Side-chain replacements in a minibinder against Photobacterium RecX

Our target is the regulatory protein RecX from Photobacterium: MRAKKPVQNAKQAAVRYLSRRDHAEQELQQKLLARGYEHAEVDEAVTLCQDYNWLDDARFAERLLNNGIAKGGGLLRIRQEMAFKGIHEEVVSQLFEDDDFDWFEHAREVARRKYGDSPMESDKEKARRLRFMQSRGFDFEQVKYALGVDDEY

Our starting design is a 77-residue minibinder: DSEDARELYNVLRPLLLNPDDPRIQRAARRVVEKFAASGEADADYDGDDYYDDDDPYDKDTARRQYSIARYLLREAE

The predicted pose of the binder on its target:
């Protein structure tokens, strides 16, 4: 199926997308190409948005990080979301190299919010909590710290 | 905040669709000037910035919408 010729030009479409929310460069490019704009026109639109700072992958990555933390997400889940949004790994890596956030304490706060003081009375309950915390994006060491599970090693 | 971002977007959408309509331009200019007078658009002082998890439109969104609106109004001159 051939894409219909758009009524707006690529710059107008880009500005409309960014007026509603932030985007990664690759995400915006993909949306514009999917609407049928030519690559050269898309490049011009992206450059305009970058020149005006309406498009900035580092800023968007920081917002995804802060929002992910606020929603109780772990590092792995937040990093995966950044990759899914098309943020270059170089940008993601630099952000986390500069980050001194305490992911272990964050995991413990998330666990406390979810389970409170409820004891882990069975191996099944322990396994359930481990799986939940890992699904939130915490690694095994963070989950053990958060739940107070002994590490025999 | 969410009210500011919503108000800015409500004038942005018509401006994006009909950038040369003087009535739309006047409505957008009023909202842009209101936002500029509030000090939020040009504040050198950020104070205590925090994220409001109950607000779907944050300060960064409102400032971007303001910048876009000013760009569109300037292009229409």
């Amino acid at each position: 199926m051939r894409a219909k010729k758009p009524v707006q030009n690529a710059k107008q479409a880009a500005v409309r997308y960014l007026s509603r929310r932030d985007h990664a460069e690759q995400e915006l490019q993909q949306k514009l190409l999917a609407r049928g704009y030519e690559h050269a026109e898309v490049d011009e639109a992206v450059t305009l948005c970058q020149d005006y700072n309406w498009l900035d992958d580092a800023r968007f990555a920081e917002r995804l990080l802060n929002n992910g933390i606020a929603k109780g997400g772990g590092l792995l889940r937040i990093r995966q979301e950044m990759a899914f949004k098309g943020i270059h790994e170089e940008v993601v890596s630099q952000l986390f190299e500069d980050d001194d956030f305490d992911w272990f304490e964050h995991a413990r706060e998330v666990a406390r919010r979810k389970y409170g003081d409820s004891p882990m009375e069975s191996d099944k309950e322990k396994a359930r909590r481990l799986r939940f915390m890992q699904s939130r994006g915490f690694d095994f060491e963070q989950v053990k710290y958060a739940l107070g599970v002994d590490d025999e090693y | 905040d969410s009210e500011d971002a919503r108000e800015l977007y409500n004038v942005l959408r018509p401006l994006l669709l009909n950038p040369d309509d003087p009535r739309i331009q006047r409505a957008a200019r009023r909202v842009v000037e209101k936002f500029a007078a509030s000090g939020e658009a040009d504040a050198d002082y950020d104070g205590d910035d925090y994220y409001d998890d109950d607000d779907p439109y944050d300060k960064d969104t409102a400032r971007r919408q303001y910048s876009i609106a000013r760009y569109l109004l300037r292009e229409a001159e």

All structures and outcomes here are computed predictions rather than measurements, and real binding may differ.

Round 1. The D53E form of the binder is predicted to grip the target more tightly than the starting design. Asp53, in a binder loop, has no lasting contact with RecX. Glu53 forms a salt bridge with the target's Lys85, although it also approaches the negative charge of the target's Glu81. The extra methylene group probably supplies the reach. Elsewhere, the binder's Asp60 gains a salt bridge to RecX Arg59. This variant becomes the current lead.

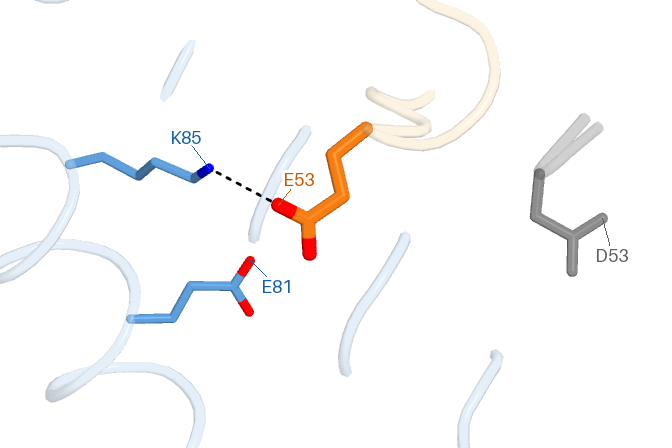
D53E near target Glu81 and Lys85, with the old binder laid onto the new pose, the old side chain gray, the new one orange and target residues blue. Dashes in these pictures mark polar contacts in a single prediction; the discussion ignores those that don't recur across predictions.

Round 2. So here's the deal with the variant carrying L16I and Q65N: it is expected to bind the target better. In the binder's first helix, Leu16 rests against RecX Arg16. Ile16 keeps that contact, adds the target's Gln12 and Val15, and makes a backbone hydrogen bond to Gln12. In the third helix, Asn65 preserves the hydrogen bond from Gln65 to the backbone of RecX Ser19 and also packs against that residue. Either replacement could be improving the fit, and we carry both forward in the current lead.

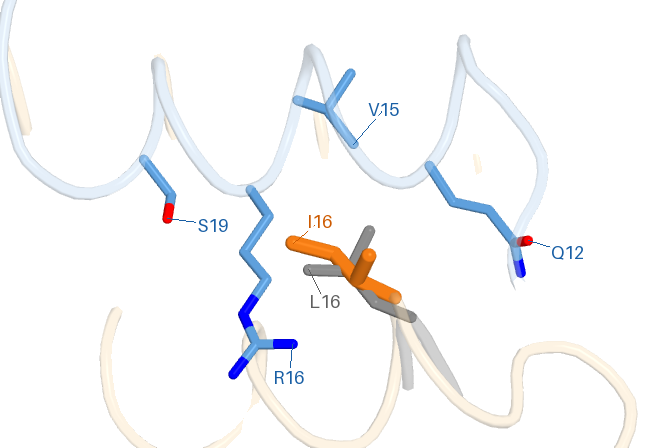
L16I with target Gln12, Val15, Arg16 and Ser19.

Round 3. The variant with P56Q and T61L behaves, in the prediction, much like the current lead. The binder's loop loses the contact between Pro56 and RecX Arg20. Meanwhile, in the third helix, Leu61 settles against the target's Ser19 and Arg20, which Thr61 only grazes. A loss and a gain may be cancelling out, or neither may matter much. We keep neither replacement.

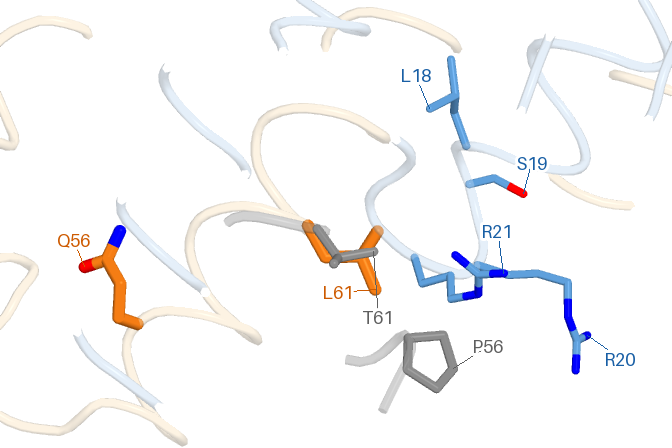
T61L and P56Q with target Leu18, Ser19, Arg20 and Arg21.

Round 4. Y9D together with I68N is predicted to be highly detrimental to binding. In the current lead, Tyr9 of the first helix lies against RecX Ser19 and Arg20, and Ile68 of the third helix against RecX Val15 and Trp54. The variant cannot be placed reliably on the target, so we have no new contacts to read. Trading two large, mostly nonpolar side chains for small polar ones plausibly removes important packing, but we cannot divide the blame. The lead stands.

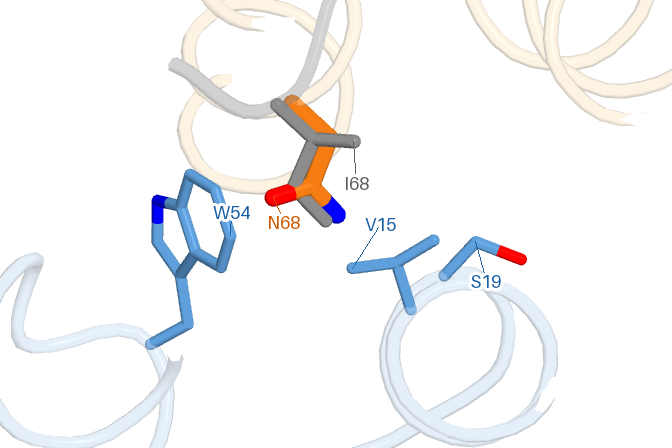
I68N laid onto the earlier design's pose, with target Val15, Ser19 and Trp54.

Round 5. With Y50D and S67E, the binder is modelled as gripping the target less tightly. Tyr50, in the binder's loop, leans on RecX Asn67 and Lys71, whereas Asp50 finds no steady partner. In the third helix, Ser67 packs against and hydrogen-bonds to the target's Trp54, which the longer, charged Glu67 only brushes. Either loss could explain the result. New contacts from binder Leu17 to target Gln8 and from binder Glu53 to target Arg21 apparently do not compensate, and we leave the pair behind.

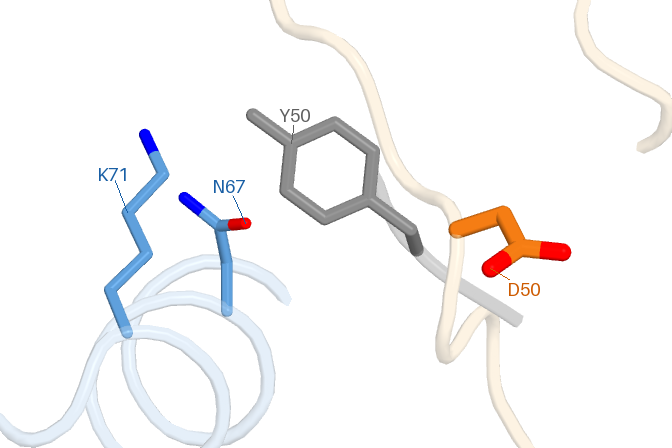
Y50D with target Asn67 and Lys71.

Round 6. Here's the story with E53S plus I68M: predicted binding is far worse. The short, neutral Ser53 gives up the salt bridge to RecX Lys85. Met68 still meets the target's Val15 and Trp54 and reaches its Leu18 and Ser19 too, but the binder shifts. Its Tyr9 leaves RecX Ser19 and Arg20, and its Ile16 loses the hydrogen bond to RecX Gln12. Notice that one side chain can touch more of the target while the design as a whole suffers. Neither replacement is kept.

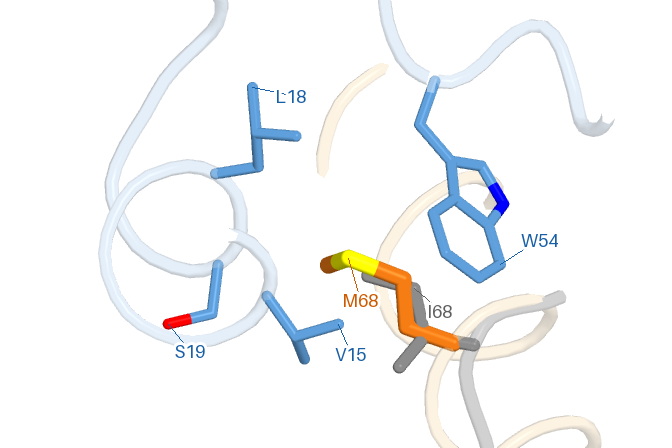
I68M with target Val15, Leu18, Ser19 and Trp54.

Round 7. Variant D60L comes out as equivalent to the current lead in computed binding. Asp60, in the binder's third helix, both packs against RecX Arg63 and forms a salt bridge with it. Leucine keeps only the packing, which suggests that this charge pair is dispensable. Elsewhere, binder Arg64 gains packing against target Asp22, while binder Tyr51 loses touch with target Phe60. The lead is unchanged.

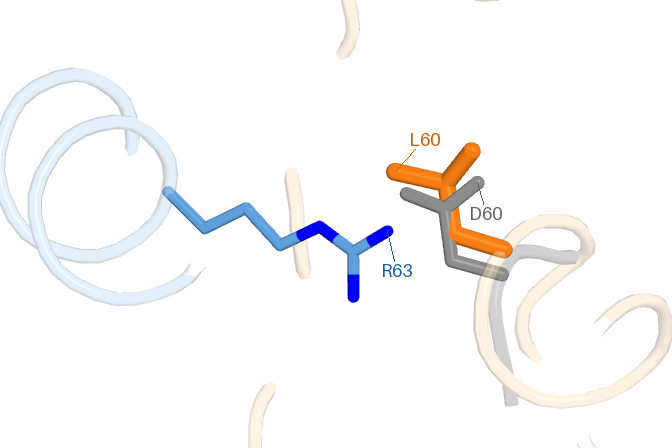
D60L with target Arg63.

Round 8. Relative to the current lead, Y9V with R64Q is expected to do great harm to binding. Arg64, in the binder's third helix, hydrogen-bonds to the backbone of RecX Leu18 and Arg21, packs against its Leu18 and Trp54, and forms a salt bridge with its Asp22. Gln64 retains just the Leu18 hydrogen bond and the Trp54 contact. The small Val9 loses tyrosine's hold on the target's Ser19 and Arg20. The binder shifts, picking up other contacts while its Ile16 parts from RecX Gln12 and Val15. Both replacements may contribute, and we drop both.

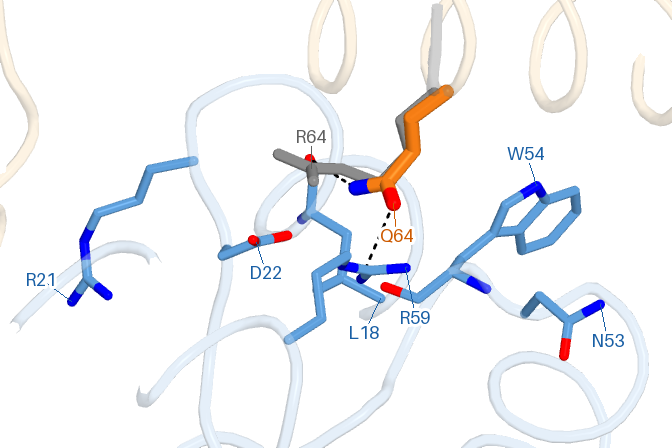
R64Q with target Leu18, Arg21, Asp22, Asn53, Trp54 and Arg59.

Round 9. The D4L form of the binder is predicted to hold the target about as tightly as the current lead. Position 4 is in the first helix, and neither aspartate nor leucine there makes a persistent contact with RecX. That is probably why such a large change in chemistry has so little effect. We stay with Asp4.

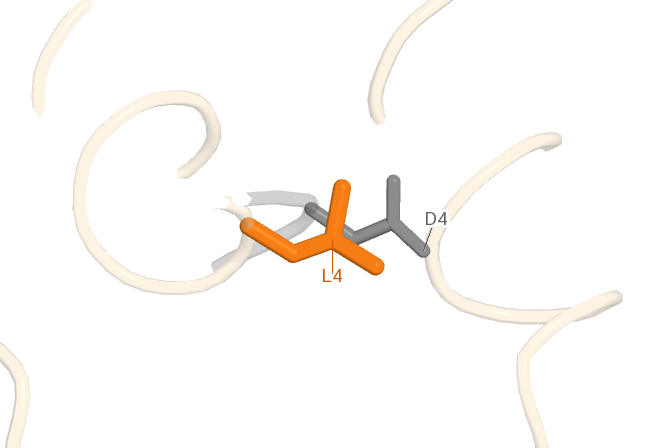
D4L, with no target residue close enough to be drawn.

Round 10. So what about the Y71F variant? Its expected binding is about the same. Tyr71, in the binder's third helix, sits against RecX Leu48, Tyr52 and Trp54, and phenylalanine meets the same residues. The only thing removed is a hydroxyl group, so we can infer that the ring does the work on this largely hydrophobic patch. The current lead keeps its tyrosine.

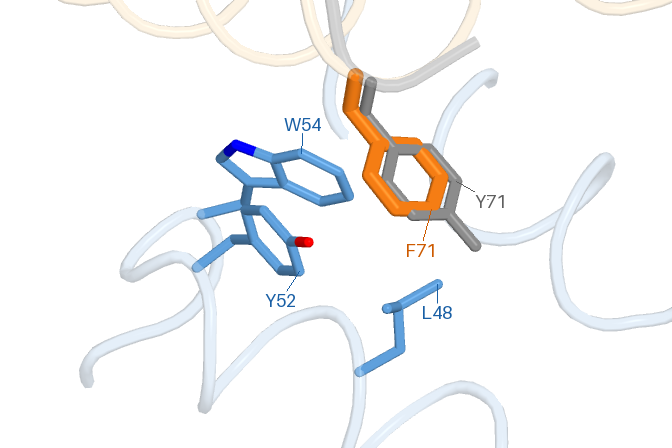
Y71F with target Leu48, Tyr52 and Trp54.

Round 11. The variant combining Y45E and D55R behaves as a severely compromised binder in the prediction. Both are loop positions. Binder Tyr45 has no regular partner on RecX, but Glu45 forms a salt bridge with the target's Arg20. Binder Asp55 just skims that same arginine, and Arg55 brings a positive charge near both it and the target's Arg21. The binder now adopts a different pose, perhaps because the rearranged charges favor another placement on this basic patch. Despite the new salt bridge, we discard the pair.

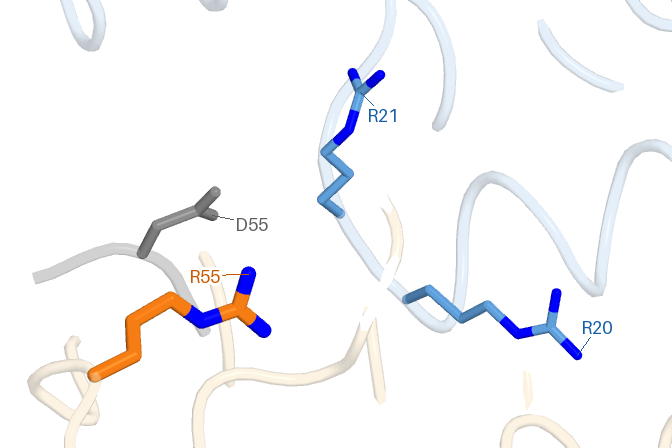
D55R with target Arg20 and Arg21, the old binder laid onto the new pose.

Round 12. I16E is computed to be strongly detrimental to binding the target. The binder's Ile16 nestles against RecX Gln12, Val15 and Arg16, with a backbone hydrogen bond to Gln12. You might imagine glutamate pairing with that arginine, but it makes no stable contact at all. The pose shifts, and binder Pro56 comes away from target Arg20. Since leucine and isoleucine both pack here, the site appears to need a nonpolar side chain. Ile16 stays.

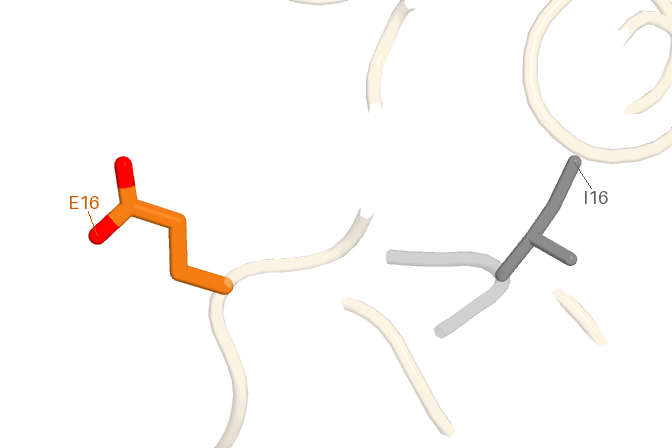
I16E, the old binder laid onto the new pose, with no target residue near enough to draw.

Round 13. Carrying G47D and D60E, the binder has a predicted grip about as tight as the current lead's. Gly47, in the binder's loop, hardly meets RecX Asn66, and Asp47 has no settled contact. Glu60 reproduces aspartate's packing and salt bridge with the target's Arg63. Little changes at the interface, which fits the outcome, and we take neither replacement forward.

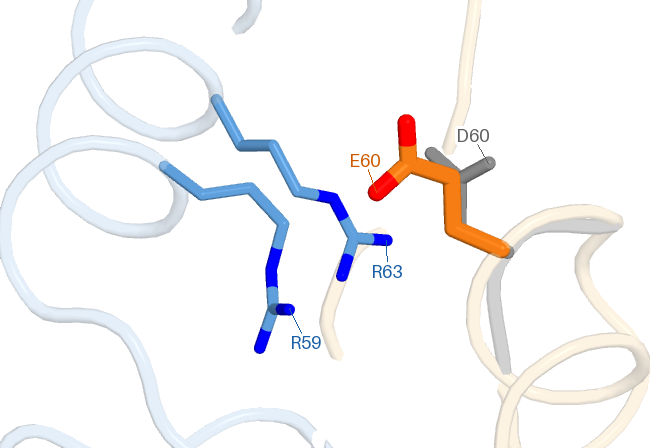
D60E with target Arg59 and Arg63.

Round 14. Here's the deal with the R64W variant: it is predicted to bind far worse. No trustworthy pose emerges, so we cannot say what the tryptophan touches. Its rigid, neutral ring cannot replace the salt bridge to RecX Asp22, and probably cannot match arginine's hydrogen bonds to the target backbone at Leu18 and Arg21. This single replacement supports an important role for the binder's Arg64, even with the target's positive Arg59 and Arg63 nearby. We keep the arginine.

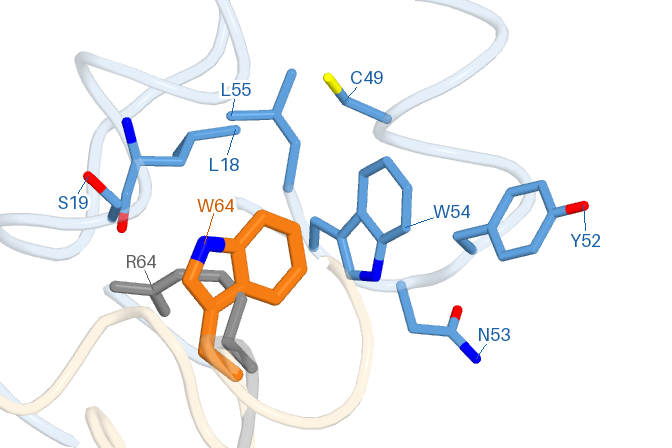
R64W laid onto the earlier design's pose, with target Leu18, Ser19, Cys49, Tyr52, Asn53, Trp54 and Leu55.

Round 15. The variant with D1S and D60L behaves as an improved binder in the prediction. At the binder's N-terminus, neither Asp1 nor Ser1 steadily engages RecX. Leu60 again packs against the target's Arg63 without the salt bridge. The loop contacts change: binder Glu53 gains a salt bridge to target Arg21, and binder Tyr51 trades target Phe60 for Asp22. The binder's Pro56 and Asp58 lose their contacts with RecX Arg20 and Arg63, respectively. D60L alone is neutral in round 7, so the gain seems to need D1S, alone or in combination, though no contact at position 1 explains why. Both replacements enter the current lead.

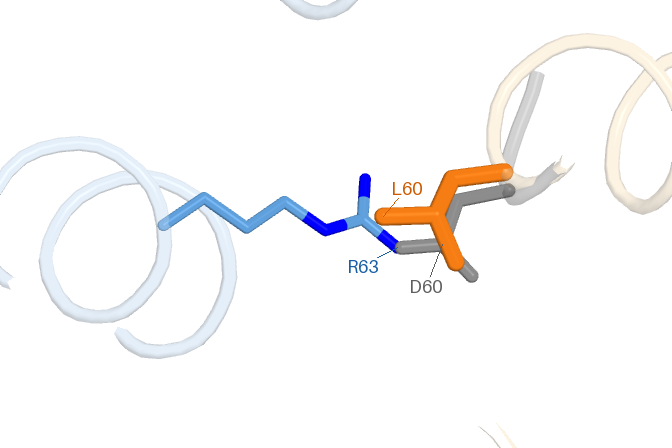
D60L beside target Arg63.

Round 16. Relative to this new lead, D55I is expected to be neutral for binding. Asp55, in the binder's loop, has only a glancing contact with RecX Arg20, and Ile55 has no consistent partner. The binder's Pro56 and Asp58 recover their contacts with target Arg20 and Arg63, while its Tyr51 lets go of target Asp22. The loop may have several comparable arrangements. We retain Asp55.

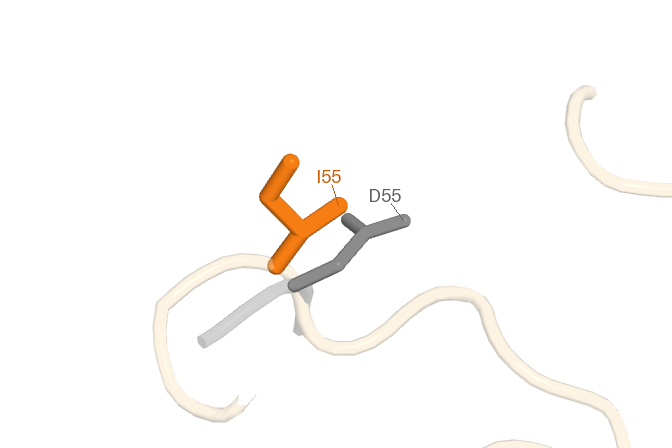
D55I, with no target residue within drawing distance.

The best design overall is the one from round 15. It carries D1S, L16I, D53E, D60L and Q65N, has a confidently modelled interface, and is predicted to bind far better than the starting design.

Here is its sequence: SSEDARELYNVLRPLILNPDDPRIQRAARRVVEKFAASGEADADYDGDDYYDEDDPYDKLTARRNYSIARYLLREAE

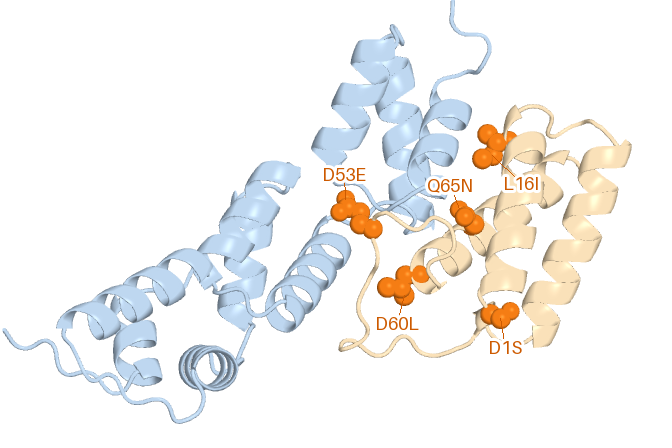
The whole final complex, with the target pale blue, the binder pale orange and the side chains that differ from the start as orange spheres.

So what does RecX want from a binder? The predictions favor arginine at binder position 64, reaching the target's backbone and Asp22, and a nonpolar side chain such as isoleucine at 16, against the target's Gln12, Val15 and Arg16. Around RecX Trp54, they favor serine at binder position 67, isoleucine at 68, and either tyrosine or phenylalanine at 71. Beside RecX Ser19, they favor the binder's Tyr9 and Asn65. The evidence for positions 9, 65, 67 and 68 comes only from paired replacements, as does that for the loop's Tyr50.

The predictions also prefer glutamate to aspartate at binder position 53, within reach of the target's Lys85 and Arg21. Binder position 60 accepts an acidic side chain or leucine against RecX Arg63, with leucine faring best alongside the binder's Ser1. They argue against a negative charge at 16, a bulky ring at 64, and combinations that strip packing from the helices or rearrange the loop's charges near the target's Arg20.